# Side-chain swaps in a nanobody against a DUF1573 protein

The target is a DUF1573 domain-containing protein from Flavobacteriaceae, possibly one domain of it: MKRLFYILLLLSIVGCSVRKHQLNTNDLSNSSIYDFGITKKAESLRATFVLKNTFDNPINLYKVATSCKCVKAELNKTKLKPDESTKVNVTFNTEGLKGLQKKVITIETDNPHNKYLQFYIKTEIID

The starting nanobody, numbered sequentially along its chain: QVQLVESGGGLVQPGRSLRLSCAASGYIFRFFYSAWYRQAPGKQRELVASIDSDGSTDYADSVKGRFTISRDNGKNTVYLQMNSLKPEDTAVYYCNVGGLDYWGQGTQVTVSS

This is the structural model for those sequences.
């Protein structure tokens, strides 16, 4: 029990290391978070994510929407065969924001069981 | 399909109030920011107010203190309460969600002295 818990905890730590740029469509959930860490005011934070289609079928990526006007997200490629990937280029402008910030990026797909793929970005903004 | 329906516009005297509504359909509204824009004849569409999914708001300087944006996630609706209306507020008002390139017909607001 404790040894399995430590293995799962270690995998979680490794998972946190992998969180930097890799997104798999099967694994996207409300717990998929990329952390920019502690940042200073009025920064333009950028990250590029590699979104891999790990479903068994091809997908179309229709729309990218954000929870904050301060976040822009763009896709390089919108049709993915199984195991194909696209880049999701994210810019997060923190001007006028303070404290803990958590934003969601939503990608609409044609997959009937996974119509919306979501992941989060966060930062803590200090003076 | 995303559909946006603006309503609540009208002809009013200066100093009066209107409340605009934007009903959204077709996707999960609660995760998207929402915004109101306006466009007067011969002018560019300008941002009036925005509200993030967590409720944080931002306003154009010309409307601060007079306009209030709000949202109801249960009804997939964003509102714009417009108080102390001025002739300069005359425009067609449009809502937008998530930064998507979907626009409704808008709702006309006319403030006539």
């Amino acid at each position: 029990m404790k040894r399995l818990f430590y293995i799962l905890l270690l995998l979680s730590i490794v998972g946190c290391s992998v969180r930097k740029h890799q997104l798999n469509t099967n694994d996207l959930s409300n717990s998929s978070i990329y952390d920019f860490g502690i940042t200073k005011k009025a920064e333009s934070l950028r990250a590029t994510f590699v979104l891999k289609n790990t479903f068994d079928n091809p997908i179309n990526l229709y729309k990218v929407a954000t929870s904050c006007k301060c976040v822009k997200a763009e896709l390089n490629k919108t049709k993915l065969k199984p195991d194909e990937s696209t880049k999701v280029n994210v810019t997060f402008n923190t001007e006028g924001l303070k404290g803990l910030q958590k934003k969601v990026i939503t990608i609409e797909t044609d997959n009937p069981h996974n119509k919306y793929l979501q992941f989060y970005i966060k930062t803590e903004i200090i003076d | 399909q995303v559909q946006l329906v603006e309503s609540g516009g009208g002809l009013v005297q200066p100093g009066r109030s209107l409340r605009l509504s934007c009903a959204a359909s077709g996707y999960i509204f609660r995760f998207f920011y929402s915004a109101w824009y306006r466009q007067a004849p011969g002018k560019q569409r300008e941002l009036v107010a925005s509200i993030d999914s967590d409720g944080s708001t931002d306003y154009a300087d010309s409307v601060k203190g007079r306009f209030t944006i709000s949202r109801d996630n249960g009804k997939n609706t964003v509102y714009l309460q417009m108080n102390s209306l001025k002739p300069e507020d005359t425009a067609v008002y449009y809502c937008n969600v998530g930064g998507l390139d979907y626009w409704g017909q808008g709702t006309q607001v006319t403030v006539s002295s």

All structures and outcomes are computed rather than measured, with each effect judged by comparing predicted interfaces.

## Round 1

How do Y27->E in the binder's CDR1 and G98->L in CDR3 change affinity? They probably lower it sharply, so the starting design remains the baseline. No reliable pose emerges. Glutamate removes a ring resting on target Y116, while leucine may crowd target V64, A65 and T66, which glycine only grazes.

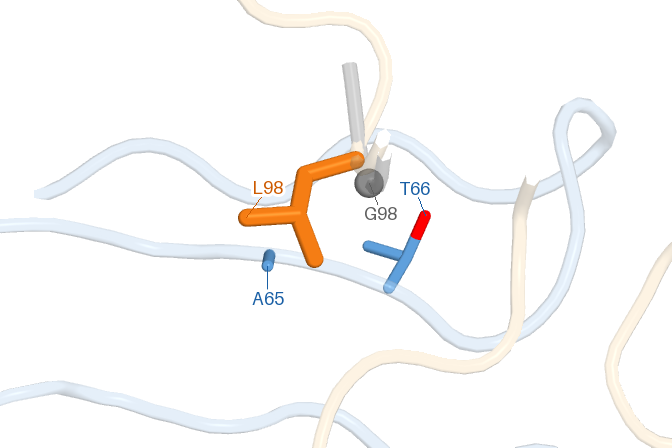
G98->L overlaid on the earlier pose near target A65 and T66, with the old side chain gray, the new orange and the target blue. Here and below, any dashes link polar atoms that lie close in one sampled model; some don't hold up in repeat predictions, and the text doesn't count them.

## Round 2

Where should S53->N in CDR2 with G98->M rank against the baseline? Far below it in predicted binding, with no dependable pose. Binder S53 lies against target S67, their backbones hydrogen-bonded. Asparagine could disturb that fit, or added bulk at 98 could be responsible.

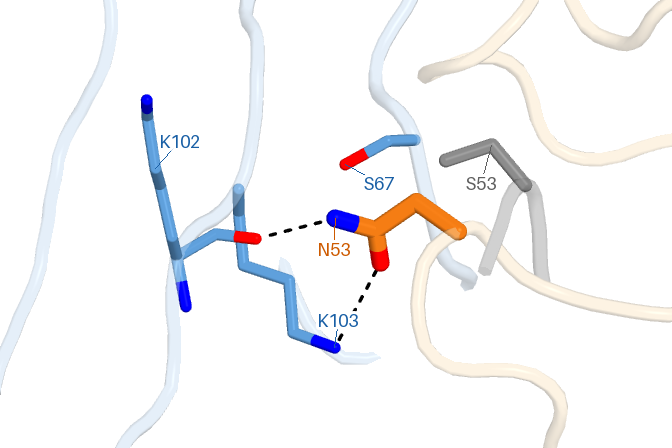
S53->N near target S67, K102 and K103.

## Round 3

Would the nanobody bind better or worse after I28->P in CDR1? Better, the prediction says, and this becomes the baseline. Both residues rest on target Y116, so contacts do not explain the gain. Proline may stiffen the loop in a useful shape.

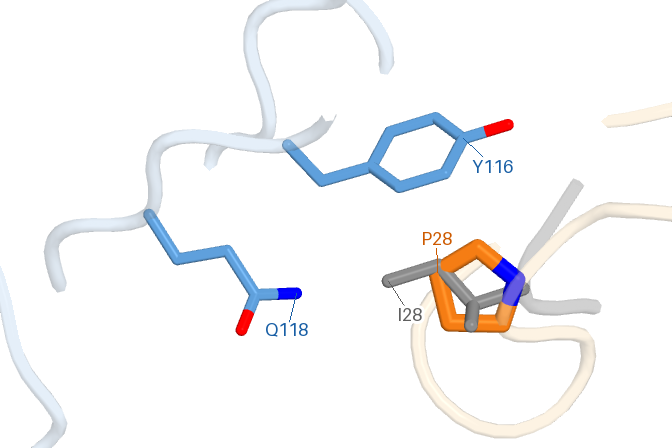
I28->P near target Y116 and Q118.

## Round 4

What do F32->L and Y33->R in CDR1 do to affinity? They probably raise it, and both carry forward. Leucine keeps the packing on target A65 and T106. Arginine retains the backbone hydrogen bond to target T66 and the packing along S67, C68 and K69, and now leans on T66 too.

Binder D58 gains a salt bridge to target K69 as framework L47 loses touch with it, and binder Y102 reaches target E108. The benefit may therefore be partly indirect.

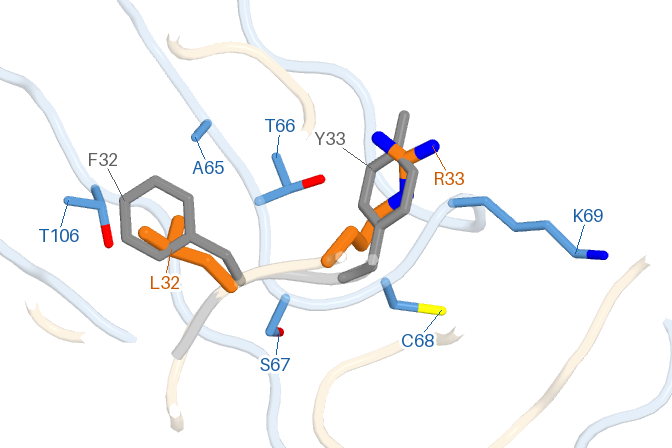
Y33->R and F32->L beside target A65 to K69 and T106.

## Round 5

How should D54->L in CDR2 with D101->K in CDR3 rank? Far beneath the baseline in expected binding, and its placement is uncertain. Leucine cannot keep the salt bridge to target K103, and lysine puts positive charge near target K63, which D101 only brushes. Either could hurt.

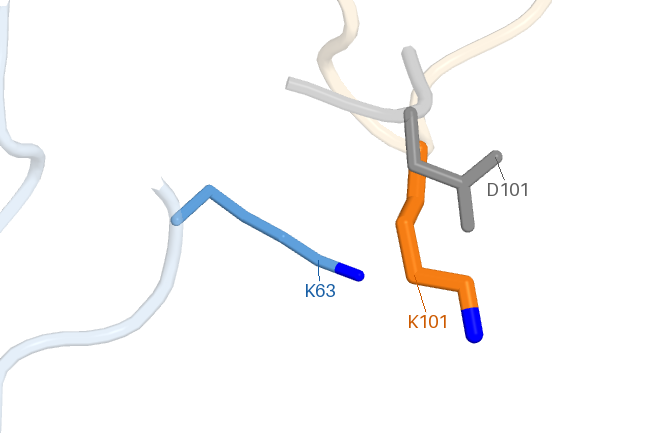
D101->K overlaid on the earlier pose near target K63.

## Round 6

Is binding better or worse after P28->T and R33->V in CDR1? Much worse, apparently, with no credible pose predicted. The proline on target Y116 is gone, and short, branched valine probably cannot cover target T66 through K69 as arginine does.

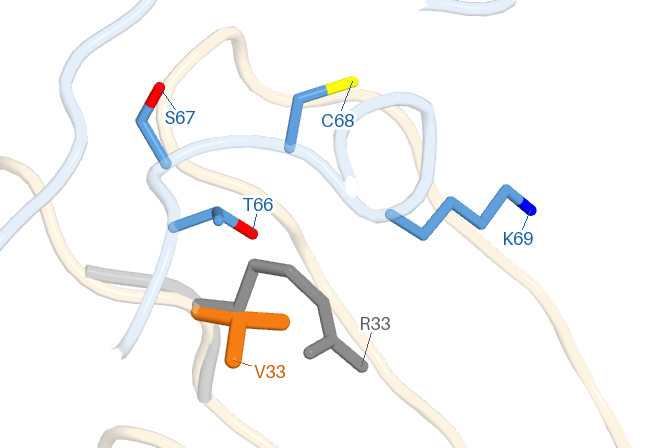
R33->V overlaid on the earlier pose along target T66 to K69.

## Round 7

How do F31->L and R33->K in CDR1 affect affinity? They probably reduce it greatly, and the model finds no convincing pose. Leucine removes the aromatic face on target V104 and Q118. Lysine keeps the charge but lacks arginine's flat tip, so shape may matter at either site.

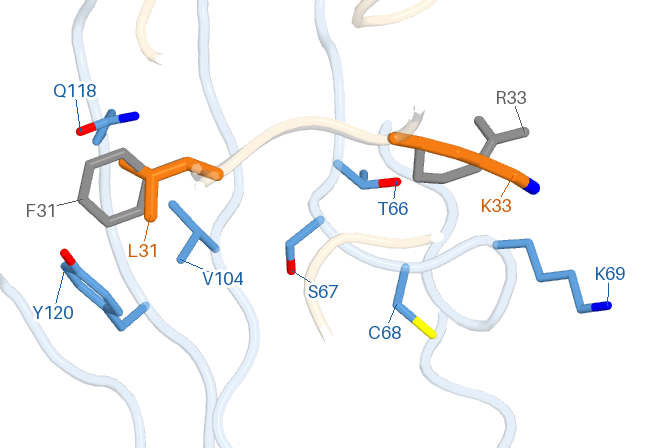
F31->L and R33->K overlaid on the earlier pose near target T66 to K69, V104 and Q118.

## Round 8

Where does D58->M in CDR2 with L100->N in CDR3 stand? Well below the baseline in predicted binding, without a trustworthy pose. Methionine forfeits the salt bridge to target K69, while polar asparagine seems ill suited to replace leucine against target A65 and K63.

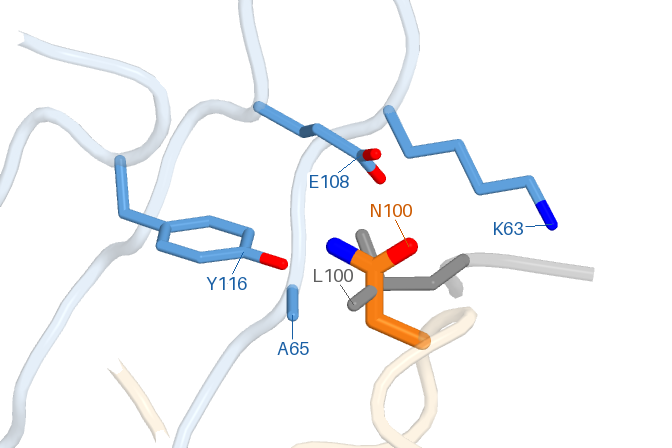
L100->N near target K63, A65, E108 and Y116.

## Round 9

Would R33->E, D54->A and D101->V, one in each CDR, help or harm binding? The prediction is much worse, and the pose shifts. E33 hydrogen-bonds backbone to backbone with target T66 and S67 but stops packing on T66 and K69. A54 loses the salt bridge to target K103.

V101 settles on target K63 and A65 while binder L100 leaves them. Binder S53 stops packing on target S67, and binder G98 gains a backbone bond to T66. The new contacts evidently fail to compensate.

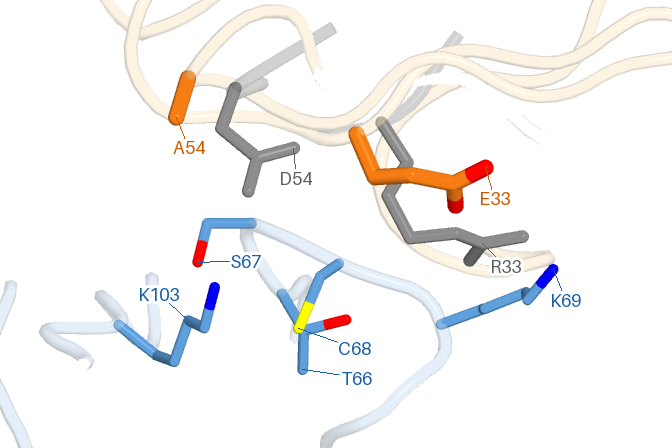
R33->E and D54->A near target T66 to K69 and K103.

## Round 10

How do G26->V in CDR1 and G98->L change affinity? They probably weaken it severely, leaving the pose unresolved. These glycines only skim target Y116 and A65, respectively. Every enlargement at 98 has accompanied a steep drop, suggesting a need for space or flexibility, though each comes with another swap.

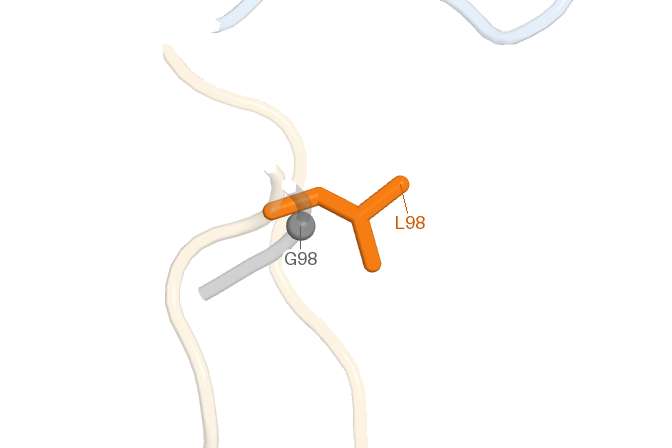
G98->L, with no target residue near enough to draw.

## Round 11

How should F31->Y in CDR1 with S53->A in CDR2 rank? Above the baseline in predicted binding, so it takes over. Tyrosine stays on target V104 but leaves Q118. Alanine loses a side-chain hydrogen bond to target S67, keeping the backbone bond and packing. These contacts offer no clear reason for the gain.

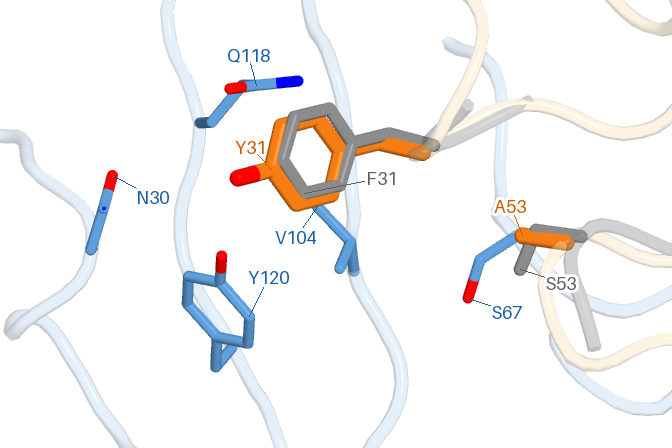
F31->Y and S53->A near target S67, V104 and Q118.

## Round 12

Would binding be better or worse after D52->G in CDR2? Far worse by prediction, with no reliable pose. Aspartate packs on target C68 and hydrogen-bonds to the backbone of K69. Glycine removes that side chain and may loosen the loop, so this lone swap suggests D52 is an anchor.

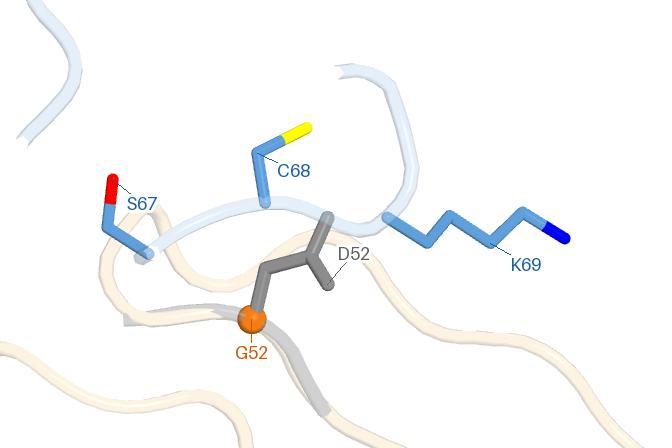
D52->G overlaid on the earlier pose beside target S67, C68 and K69.

## Round 13

What does G99->P in CDR3 do to affinity? It probably lowers it, and the baseline stands. Glycine grazes target K63, V64 and A65. Proline packs on A65, but binder L32 loses target T106, so the rigid ring may nudge neighbouring CDR1 out of place.

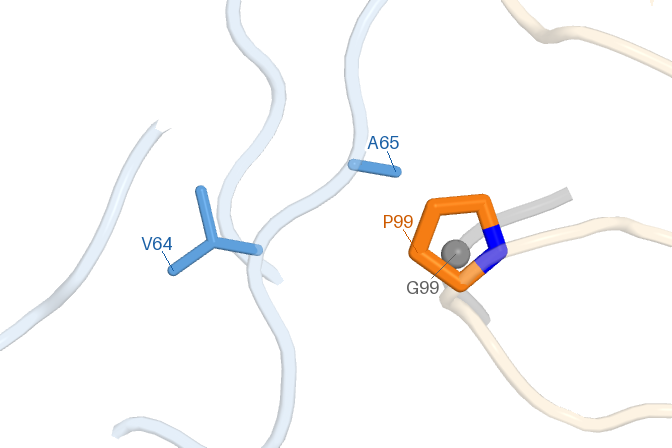
G99->P beside target V64 and A65.

## Round 14

Where should P28->R in CDR1 rank? Far below the baseline in expected binding, with no settled pose. Isoleucine and proline both fit against target Y116, whereas threonine, with a partner swap, and now arginine fare badly. A compact nonpolar residue seems preferred.

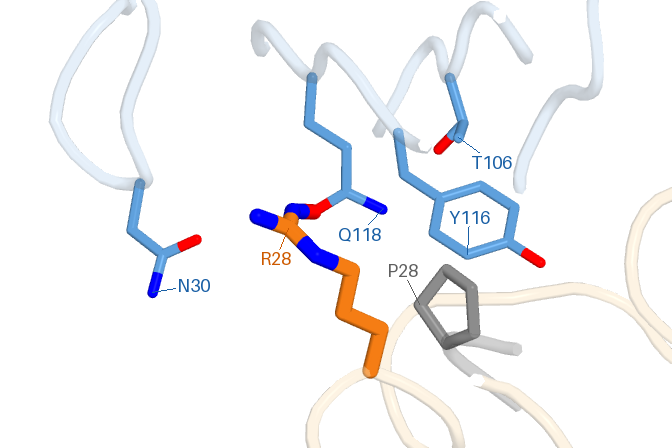
P28->R near target T106, Y116 and Q118.

## Round 15

Would the nanobody bind better or worse after Y27->F in CDR1, A53->S in CDR2 and L100->F in CDR3? Better, as modelled, making a new baseline. F100 keeps target K63 and A65 and extends to E108 and Y116, while F27 now only brushes Y116. S53 keeps alanine's contacts with target S67.

Binder Y102 gains a hydrogen bond to target K115, and binder L32 leaves target A65. The broader coverage at 100 is a plausible cause, but is not isolated.

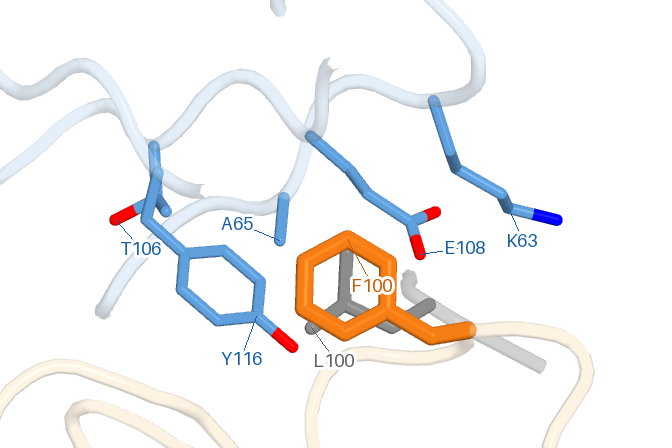
L100->F among target K63, A65, E108 and Y116.

## Round 16

How do Y31->F in CDR1, with F100->Y and Y102->A in CDR3, change affinity? They probably lower it steeply. F31 regains target Q118, and Y100 keeps its packing while adding a hydrogen bond to the backbone of target T106. A102, however, loses the packing on target E108 and hydrogen bonds to E108 and K115, perhaps outweighing both additions.

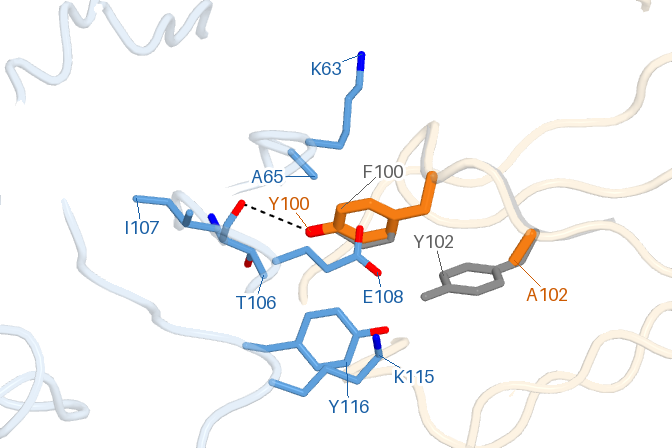
F100->Y and Y102->A near target T106, E108, K115 and Y116.

## What this target wants

The best design comes from round 15 and carries Y27->F, I28->P, F31->Y, F32->L, Y33->R and L100->F: QVQLVESGGGLVQPGRSLRLSCAASGFPFRYLRSAWYRQAPGKQRELVASIDSDGSTDYADSVKGRFTISRDNGKNTVYLQMNSLKPEDTAVYYCNVGGFDYWGQGTQVTVSS

Its modelled interface is confident, and it is predicted to bind far better than the start.

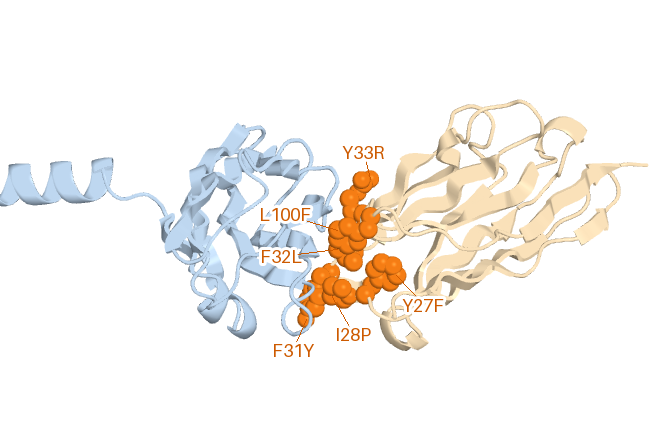
The final complex, with the target pale blue, the binder pale orange and changed side chains as orange spheres.

In CDR1, the predictions favor proline at 28 against target Y116 and Q118, an aromatic at 31 on V104, leucine at 32 on T106, and arginine at 33 along T66 to K69. In CDR2, they favor D52 against target C68 and K69, a small residue at 53 pairing with S67, and aspartates at 54 and 58 for target K103 and K69. In CDR3, they favor phenylalanine at 100 across target K63, A65, E108 and Y116, and tyrosine at 102 bonding to E108 and K115.

Single swaps argue against glycine at 52, arginine at 28 and proline at 99. Combined swaps suggest, less firmly, avoiding bulk at 98 and the loss of either salt bridge or the tyrosine at 102.